A phenylalanine in a loop between helices is the landmark of this site, a patch of hydrophobic side chains interspersed with charged ones. It belongs to the target, an AraC-type DNA-binding protein from Candidatus Kryptonia.

Target sequence: MLLNKRNLENFIRGNISKQNFCVSEVADYFDVSVSYLYDFIAENYGTTLHKLIETYRLEKAIRLISEGVNFKNVCKECGYYRIRTFRGAFKRRLGISPLEFKRMLDENFEFKEKLVRNYLGILWDGVRGWCDDKV

The starting design is a helical minibinder of 79 residues: GIPRLRRQARAIRRALRRVKRTIGRLRKQIAAVKKNPKKKGAAAKLKKLKKQLDNAIDREVDLTGRLLRVKRALKRALQ

Folding the sequences together gives this model.
Amino acid sequence: MLLNKRNLENFIRGNISKQNFCVSEVADYFDVSVSYLYDFIAENYGTTLHKLIETYRLEKAIRLISEGVNFKNVCKECGYYRIRTFRGAFKRRLGISPLEFKRMLDENFEFKEKLVRNYLGILWDGVRGWCDDKV
Amino acid sequence: GIPRLRRQARAIRRALRRVKRTIGRLRKQIAAVKKNPKKKGAAAKLKKLKKQLDNAIDREVDLTGRLLRVKRALKRALQ
Repeated sequence: MLLNKRNLENFIRGNISKQNFCVSEVADYFDVSVSYLYDFIAENYGTTLHKLIETYRLEKAIRLISEGVNFKNVCKECGYYRIRTFRGAFKRRLGISPLEFKRMLDENFEFKEKLVRNYLGILWDGVRGWCDDKV
Repeated sequence: GIPRLRRQARAIRRALRRVKRTIGRLRKQIAAVKKNPKKKGAAAKLKKLKKQLDNAIDREVDLTGRLLRVKRALKRALQ
């Protein structure tokens, strides 16, 4: 398959529920070396493949939590083998736990869609080559 | 440098605590207005409180994002 942003993003989105989804799988699908794949992602996204996959997984998690899906199923659907790993990734990338995020949505129901959009913005901050965080 | 970034993180954490208290207060005030919805001026007061809550939620999200950016800068500086 030809390696470009569209094809990479489609492949990642189609595979994030696989717990063992990894860099070698992506490199094999596009018939490139792991080194070349990392360079492509750094150039086009300003990040690593691992971080990019994590970003798509947590994007799905935000949407599923907002739809009322319980955390065990969110974890499974987003490709996390252990709920502890899911909770850690969510808090590291978003600054609050999944439980805190769900409580915020429930307590502020009329602002739910705005909150989802804002946290997706936090999630994607720094992925597309963001380099202005030296404040 | 690292000391400046740590000061920024502490200041943001303090601001987060303040805005969370404000959100809690506003929710209590909104609940109180909702107990007497036919009282004169209740609809106008509720609209004002909901706008203040909206603004406070915006600030909490903004501060969360800023704290994450400072934490990332700290991680890079400590590498």

All structures and binding outcomes here are computational estimates, and none has been measured. Each trial mutates the reference, meaning the best design so far, and is compared with it.

## Trial 1: Position 54

Problem: What happens on mutating aspartate 54 to glutamine, in the binder's second helix?

Solution: The mutation is predicted to be beneficial, and Gln54 enters the reference. Asp54 lies against target Phe111 and forms a salt bridge with target Lys114. Glutamine keeps only the ring contact, while binder Leu53 moves from Phe111 to target Glu107 and binder Arg27 reaches target Arg103. A neutral amide may suit this aromatic neighbour better than a charge does.

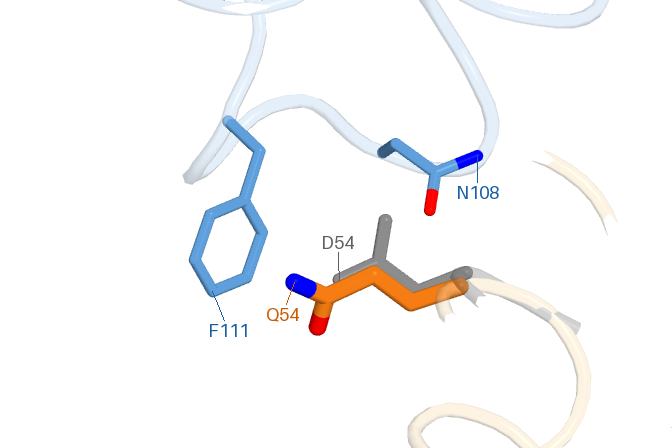
Aspartate 54 to glutamine near target Asn108 and Phe111, with the old binder laid onto the new pose, the old side chain gray, the new one orange and target residues blue. In every panel, a dashed line is a polar contact in that particular model; some don't hold up in repeat predictions, and the text doesn't count them.

## Trial 2: Positions 69, 72 and 73

Problem: How does the second helix take arginine 69 to glutamine, arginine 72 to lysine and alanine 73 to glutamine together?

Solution: The modelled interaction gets much weaker. Both arginines lose their salt bridges to target Asp125, while position 73 has no lasting contact before or after. The lost charge pairing is the likely cost, though this trial cannot divide the blame.

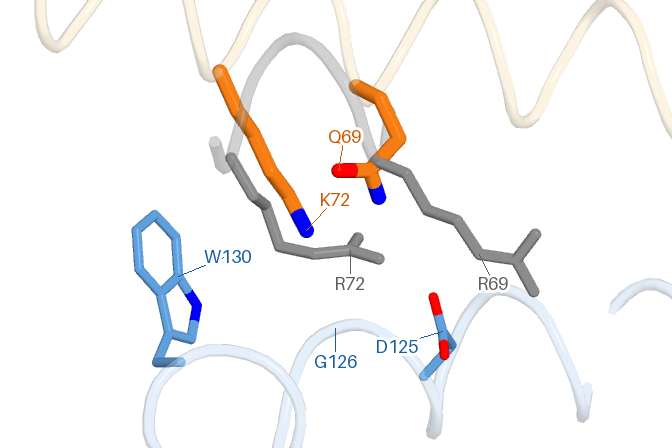
Arginine 72 to lysine and arginine 69 to glutamine, with target Asp125, Gly126 and Trp130.

## Trial 3: Position 54

Problem: What does glutamine 54 to valine, a shorter, hydrophobic residue, do?

Solution: This variant is predicted to bind more weakly. Valine still meets target Phe111, but the binder's Leu53 leaves target Glu107 and its Arg27 leaves target Arg103. New contacts with target Asn108 and Phe111 apparently do not compensate.

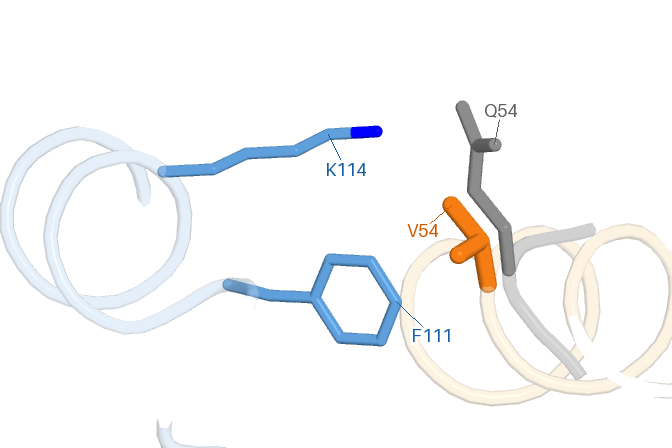
Glutamine 54 to valine near target Phe111 and Lys114, with the old binder laid onto the new pose.

## Trial 4: Position 72

Problem: How does arginine 72 to lysine fare by itself?

Solution: It is predicted to be strongly deleterious. Arg72 rests on target Asp125 and Gly126 and pairs with the aspartate's charge. Lysine loses these contacts and ends up near the target's Lys51, another positive charge. Arginine's reach and broad guanidinium group therefore seem to matter beyond charge alone.

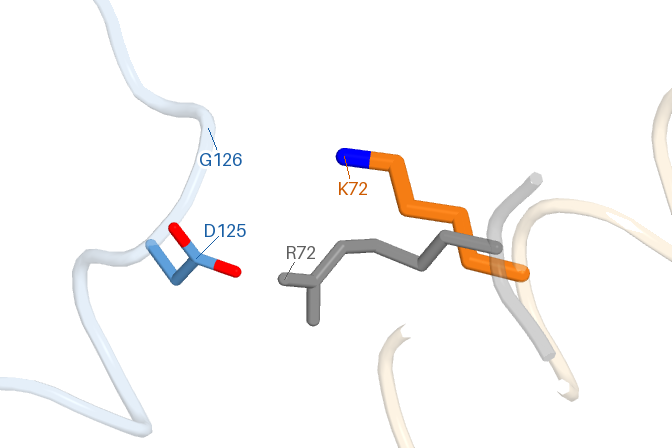
Arginine 72 to lysine, with target Asp125 and Gly126.

## Trial 5: Positions 60, 61 and 76

Problem: What follows from glutamate 60 to tyrosine, valine 61 to tyrosine and arginine 76 to phenylalanine, all in the second helix?

Solution: The set is predicted to be very harmful, and the binder can no longer be placed reliably. In the reference, Val61 sits against target Tyr119, Glu60 grazes target Ile96 and Met104, and Arg76 has no stable partner. The rings may crowd the interface, but no single one can be blamed.

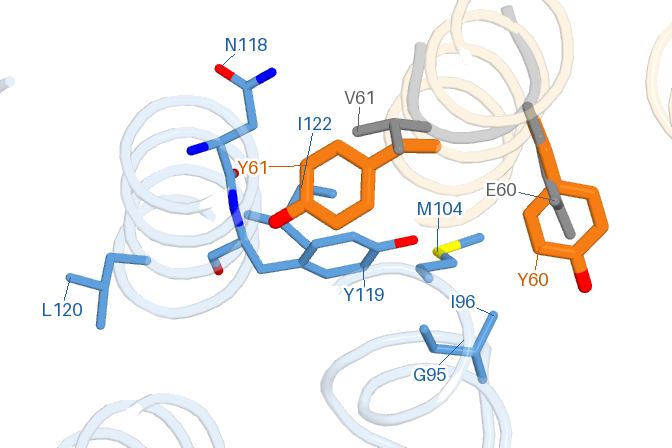
Valine 61 to tyrosine and glutamate 60 to tyrosine, laid onto the earlier pose near target Ile96, Met104 and Tyr119.

## Trial 6: Position 58

Problem: What is the effect of aspartate 58 to tryptophan, in the same helix?

Solution: The mutation is predicted to be neutral and is not kept. A salt bridge to target Lys114 gives way to packing against target Phe111, Lys114, Leu115 and Asn118. The added surface plausibly just repays the lost charge pair.

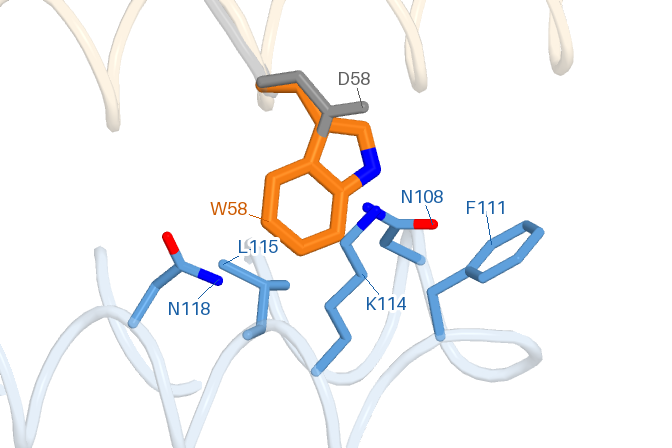
Aspartate 58 to tryptophan, with target Phe111, Lys114, Leu115 and Asn118.

## Trial 7: Position 68

Problem: Further along that helix, what comes of leucine 68 to asparagine?

Solution: Predicted binding is far weaker, with no dependable bound arrangement. Leu68 lies against target Leu94, and a short polar amide is probably a poor substitute on that hydrophobic surface.

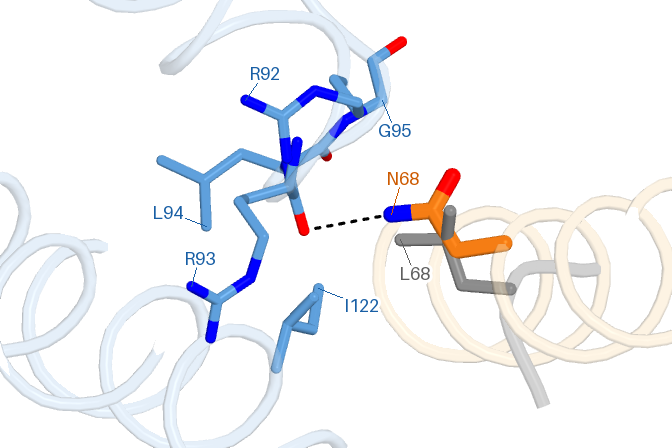
Leucine 68 to asparagine, with target Arg93, Leu94, Gly95 and Ile122.

## Trial 8: Position 65

Problem: How does the design respond to glycine 65 to proline, within the second helix?

Solution: Proline is predicted to be highly deleterious, leaving the binder's placement uncertain. Gly65 only brushes target Ile122, so there is little direct contact to lose. Proline lacks the backbone hydrogen that a helix needs, and it probably distorts the helix carrying most of the interface.

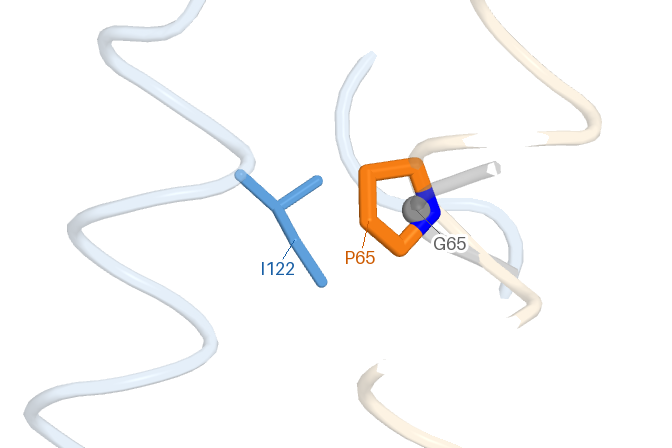
Glycine 65 to proline, with target Ile122.

## Trial 9: Position 27

Problem: In the binder's first helix, what does arginine 27 to serine do?

Solution: The modelled interaction becomes much weaker. Arg27 lies along target Arg103 and forms a salt bridge with target Glu107, which serine scarcely reaches. The binder shifts, and a new bridge from its Lys50 to target Glu110 does not rescue it. The long arginine may help hold the binder's orientation.

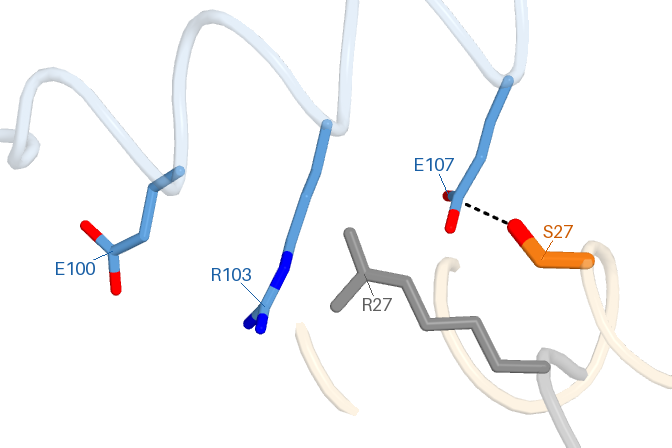
Arginine 27 to serine, with target Glu100, Arg103 and Glu107.

## Trial 10: Position 54

Problem: What about glutamine 54 to methionine, similar in length but nonpolar?

Solution: Methionine is predicted to be harmful. It keeps the contact with target Phe111, yet as with valine, binder Arg27 and Leu53 let go of target Arg103 and Glu107, respectively. Touching the ring does not by itself explain the preference for glutamine.

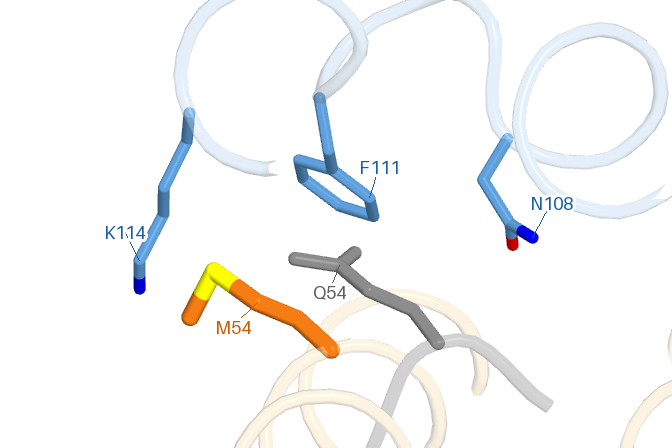
Glutamine 54 to methionine, with target Asn108, Phe111 and Lys114.

## Trial 11: Position 76

Problem: How does arginine 76 to lysine fare, near the binder's C-terminus?

Solution: It is predicted to be harmless, and the reference stays unchanged. Neither side chain holds a lasting contact with the target, which likely explains why a swap so costly at position 72 passes here.

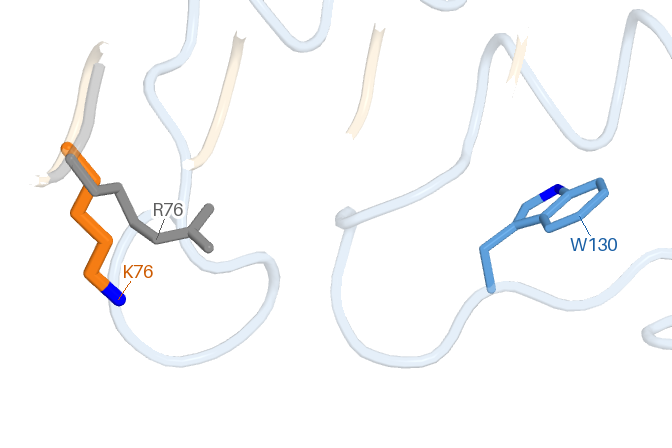
Arginine 76 to lysine, with target Trp130.

## Trial 12: Position 64

Problem: What results from threonine 64 to leucine, in the second helix?

Solution: The variant is predicted to bind far more weakly. Leucine keeps threonine's contact with target Gly95 and adds target Tyr119. Elsewhere, binder Arg27, Leu53 and Ile57 lose their packing on target Arg103, Glu107 and Met104, respectively. Leucine's shape may fit locally only at the expense of the rest of the interface.

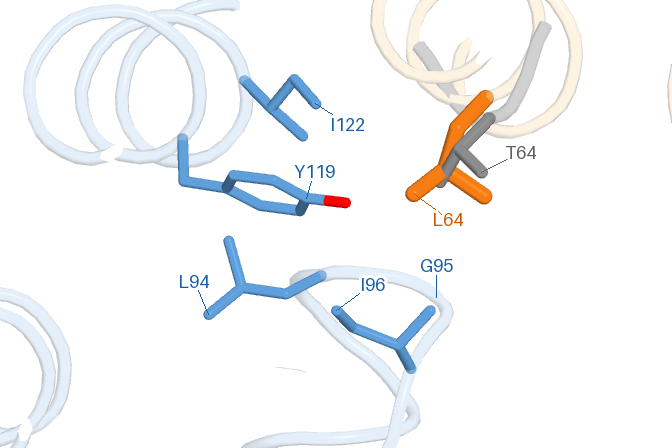
Threonine 64 to leucine, with target Gly95, Tyr119 and Ile122.

## Trial 13: Position 57

Problem: On the same helical face, what results from isoleucine 57 to histidine?

Solution: The variant is predicted to bind more tightly, and His57 is carried forward. Histidine preserves isoleucine's packing against target Met104 and adds hydrogen bonds to target Glu107 and Asn108. A flat ring with polar nitrogens seems well matched to this border between hydrophobic and polar surface.

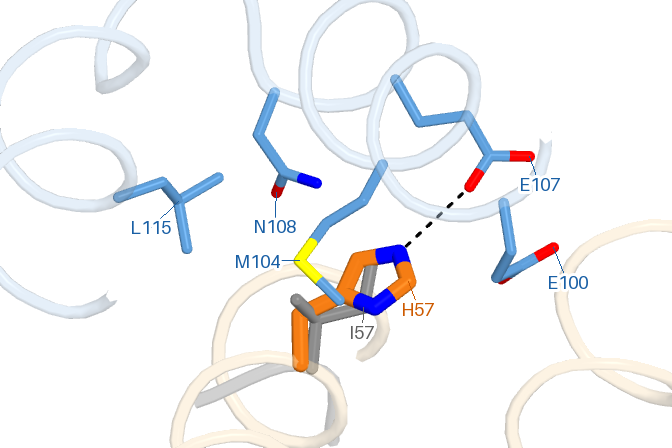
Isoleucine 57 to histidine, with target Met104, Glu107 and Asn108.

## Trial 14: Position 58

Problem: With His57 in place, what does aspartate 58 to phenylalanine do?

Solution: The modelled interaction is about unchanged, so Asp58 stays. Phenylalanine gives up the salt bridge to target Lys114 and settles against target Phe111, Lys114 and Leu115. As with tryptophan, the trade appears even.

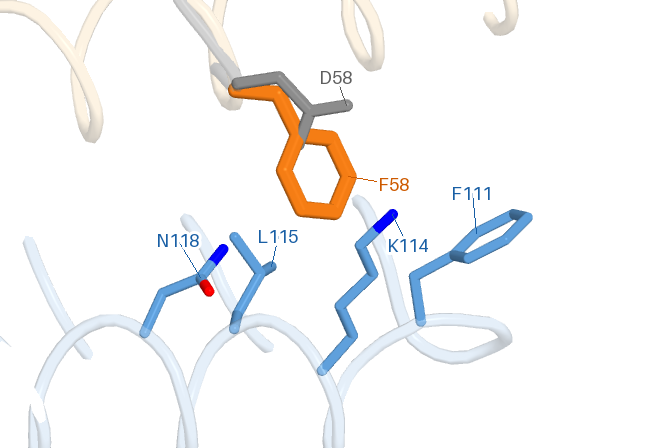
Aspartate 58 to phenylalanine, with target Phe111, Lys114 and Leu115.

## Trial 15: Positions 57, 61 and 69

Problem: How do histidine 57 to tyrosine, valine 61 to tryptophan and arginine 69 to asparagine act together?

Solution: They are predicted to be strongly deleterious. Tyr57 keeps the hydrogen bond to target Glu107 but loses the one to Asn108. Trp61 leaves target Met104, reaches Ile122 and hydrogen-bonds to the backbone of Asn118, while Asn69 gives up the salt bridge to target Asp125. Added bulk or lost polar contacts could be responsible.

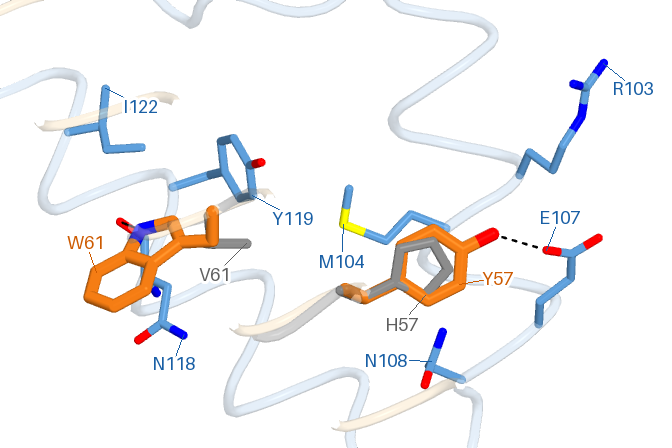
Valine 61 to tryptophan and histidine 57 to tyrosine, with target Met104, Glu107, Asn108, Asn118 and Tyr119.

## Trial 16: Position 68

Problem: What is the effect of leucine 68 to lysine?

Solution: The modelled interaction gets weaker. Lysine leaves target Leu94, lies against target Ile122 and hydrogen-bonds to the backbones of target Arg93 and Ile122. Its charge also comes close to that of Arg93, which, together with the lost packing, may outweigh the new bonds.

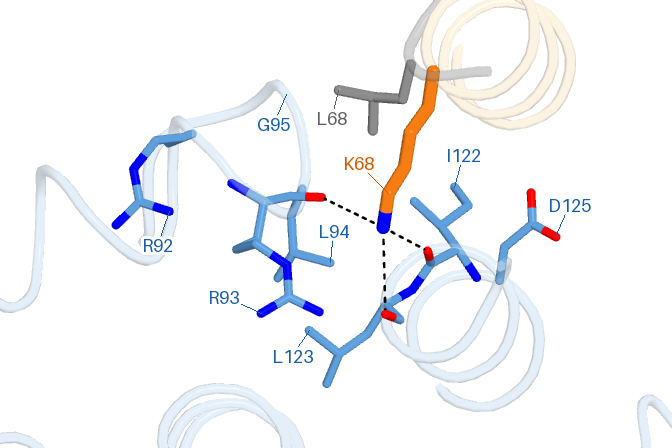
Leucine 68 to lysine, with target Arg93, Leu94 and Ile122.

## Trial 17: Positions 58, 64 and 68

Problem: How do aspartate 58 to phenylalanine, threonine 64 to isoleucine and leucine 68 to lysine act together?

Solution: The combination is predicted to be helpful, and all three join the reference. Phe58 again trades a salt bridge for packing on target Phe111, Lys114 and Leu115. Ile64 keeps target Gly95 and adds Tyr119 and Ile122. Lys68 exchanges target Leu94 for Arg93 and Ile122, and hydrogen-bonds to the backbone of target Arg92. Binder Arg69 loses its bridge to target Asp125.

Alone, Phe58 is predicted to be neutral and Lys68 harmful. Ile64 is never tried alone, so the gain could reflect its own packing or cooperation among the mutations.

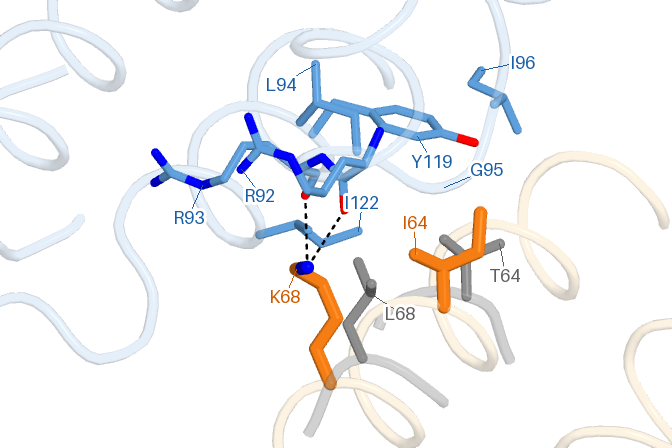
Threonine 64 to isoleucine and leucine 68 to lysine, with target Arg92, Arg93, Gly95, Tyr119 and Ile122.

## Trial 18: Position 57

Problem: What comes of histidine 57 to leucine?

Solution: Leucine is predicted to be very harmful. It still touches target Met104 but cannot make histidine's hydrogen bond to target Glu107. This agrees with the isoleucine comparison and suggests that the position rewards polar bonding as well as packing.

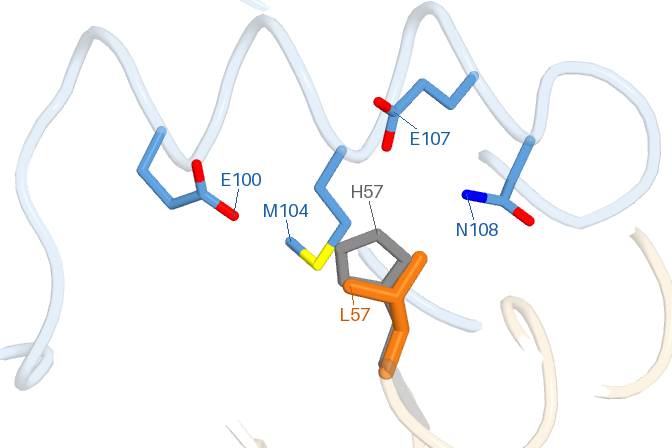
Histidine 57 to leucine, with target Met104, Glu107 and Asn108.

## Trial 19: Positions 3, 54 and 68

Problem: What follows from proline 3 to lysine, glutamine 54 to alanine and lysine 68 to phenylalanine?

Solution: The set is predicted to be neutral and is not adopted. Position 3, in the first helix, has no steady partner either way. Ala54 still touches target Phe111 and gains a backbone hydrogen bond with target Asn108. Phe68 loses the bond to target Arg92 but spreads over target Arg93, Leu94, Gly95 and Ile122. The individual effects may be small or may cancel.

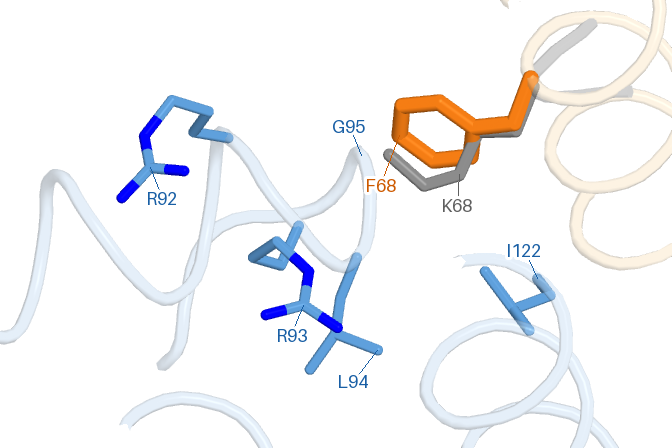
Lysine 68 to phenylalanine, with target Arg92, Arg93, Leu94, Gly95 and Ile122.

## The design and its lessons

The best design is the one from trial 17, predicted to bind far more tightly than the start, with a confidently modelled interface. It carries Gln54, His57, Phe58, Ile64 and Lys68.

Final sequence: GIPRLRRQARAIRRALRRVKRTIGRLRKQIAAVKKNPKKKGAAAKLKKLKKQLQNAHFREVDLIGRLKRVKRALKRALQ

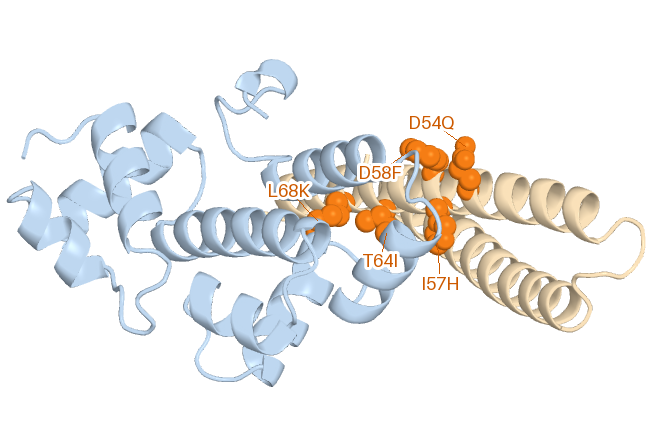
The final complex, with the target pale blue, the binder pale orange and side chains that differ from the start as orange spheres.

The predictions favor a binder with arginines flanking a largely hydrophobic centre: Arg27 pairs with target Glu100 and Glu107, and Arg72 with target Asp125. Between them, they favor glutamine at 54 beside target Phe111, and histidine at 57, which both packs on target Met104 and hydrogen-bonds to Glu107. A compact Val61 remains against target Tyr119. Phe58, Ile64 and Lys68 are favored as a set, although position 58 accepts either aspartate or an aromatic ring, and position 68 appears to need a substantial hydrocarbon portion.

The predictions disfavor serine at 27, lysine at 72, valine or methionine at 54, purely aliphatic residues at 57, leucine at 64, proline at 65 and asparagine at 68. Large rings at 61 also call for caution, though they are tried only alongside other mutations.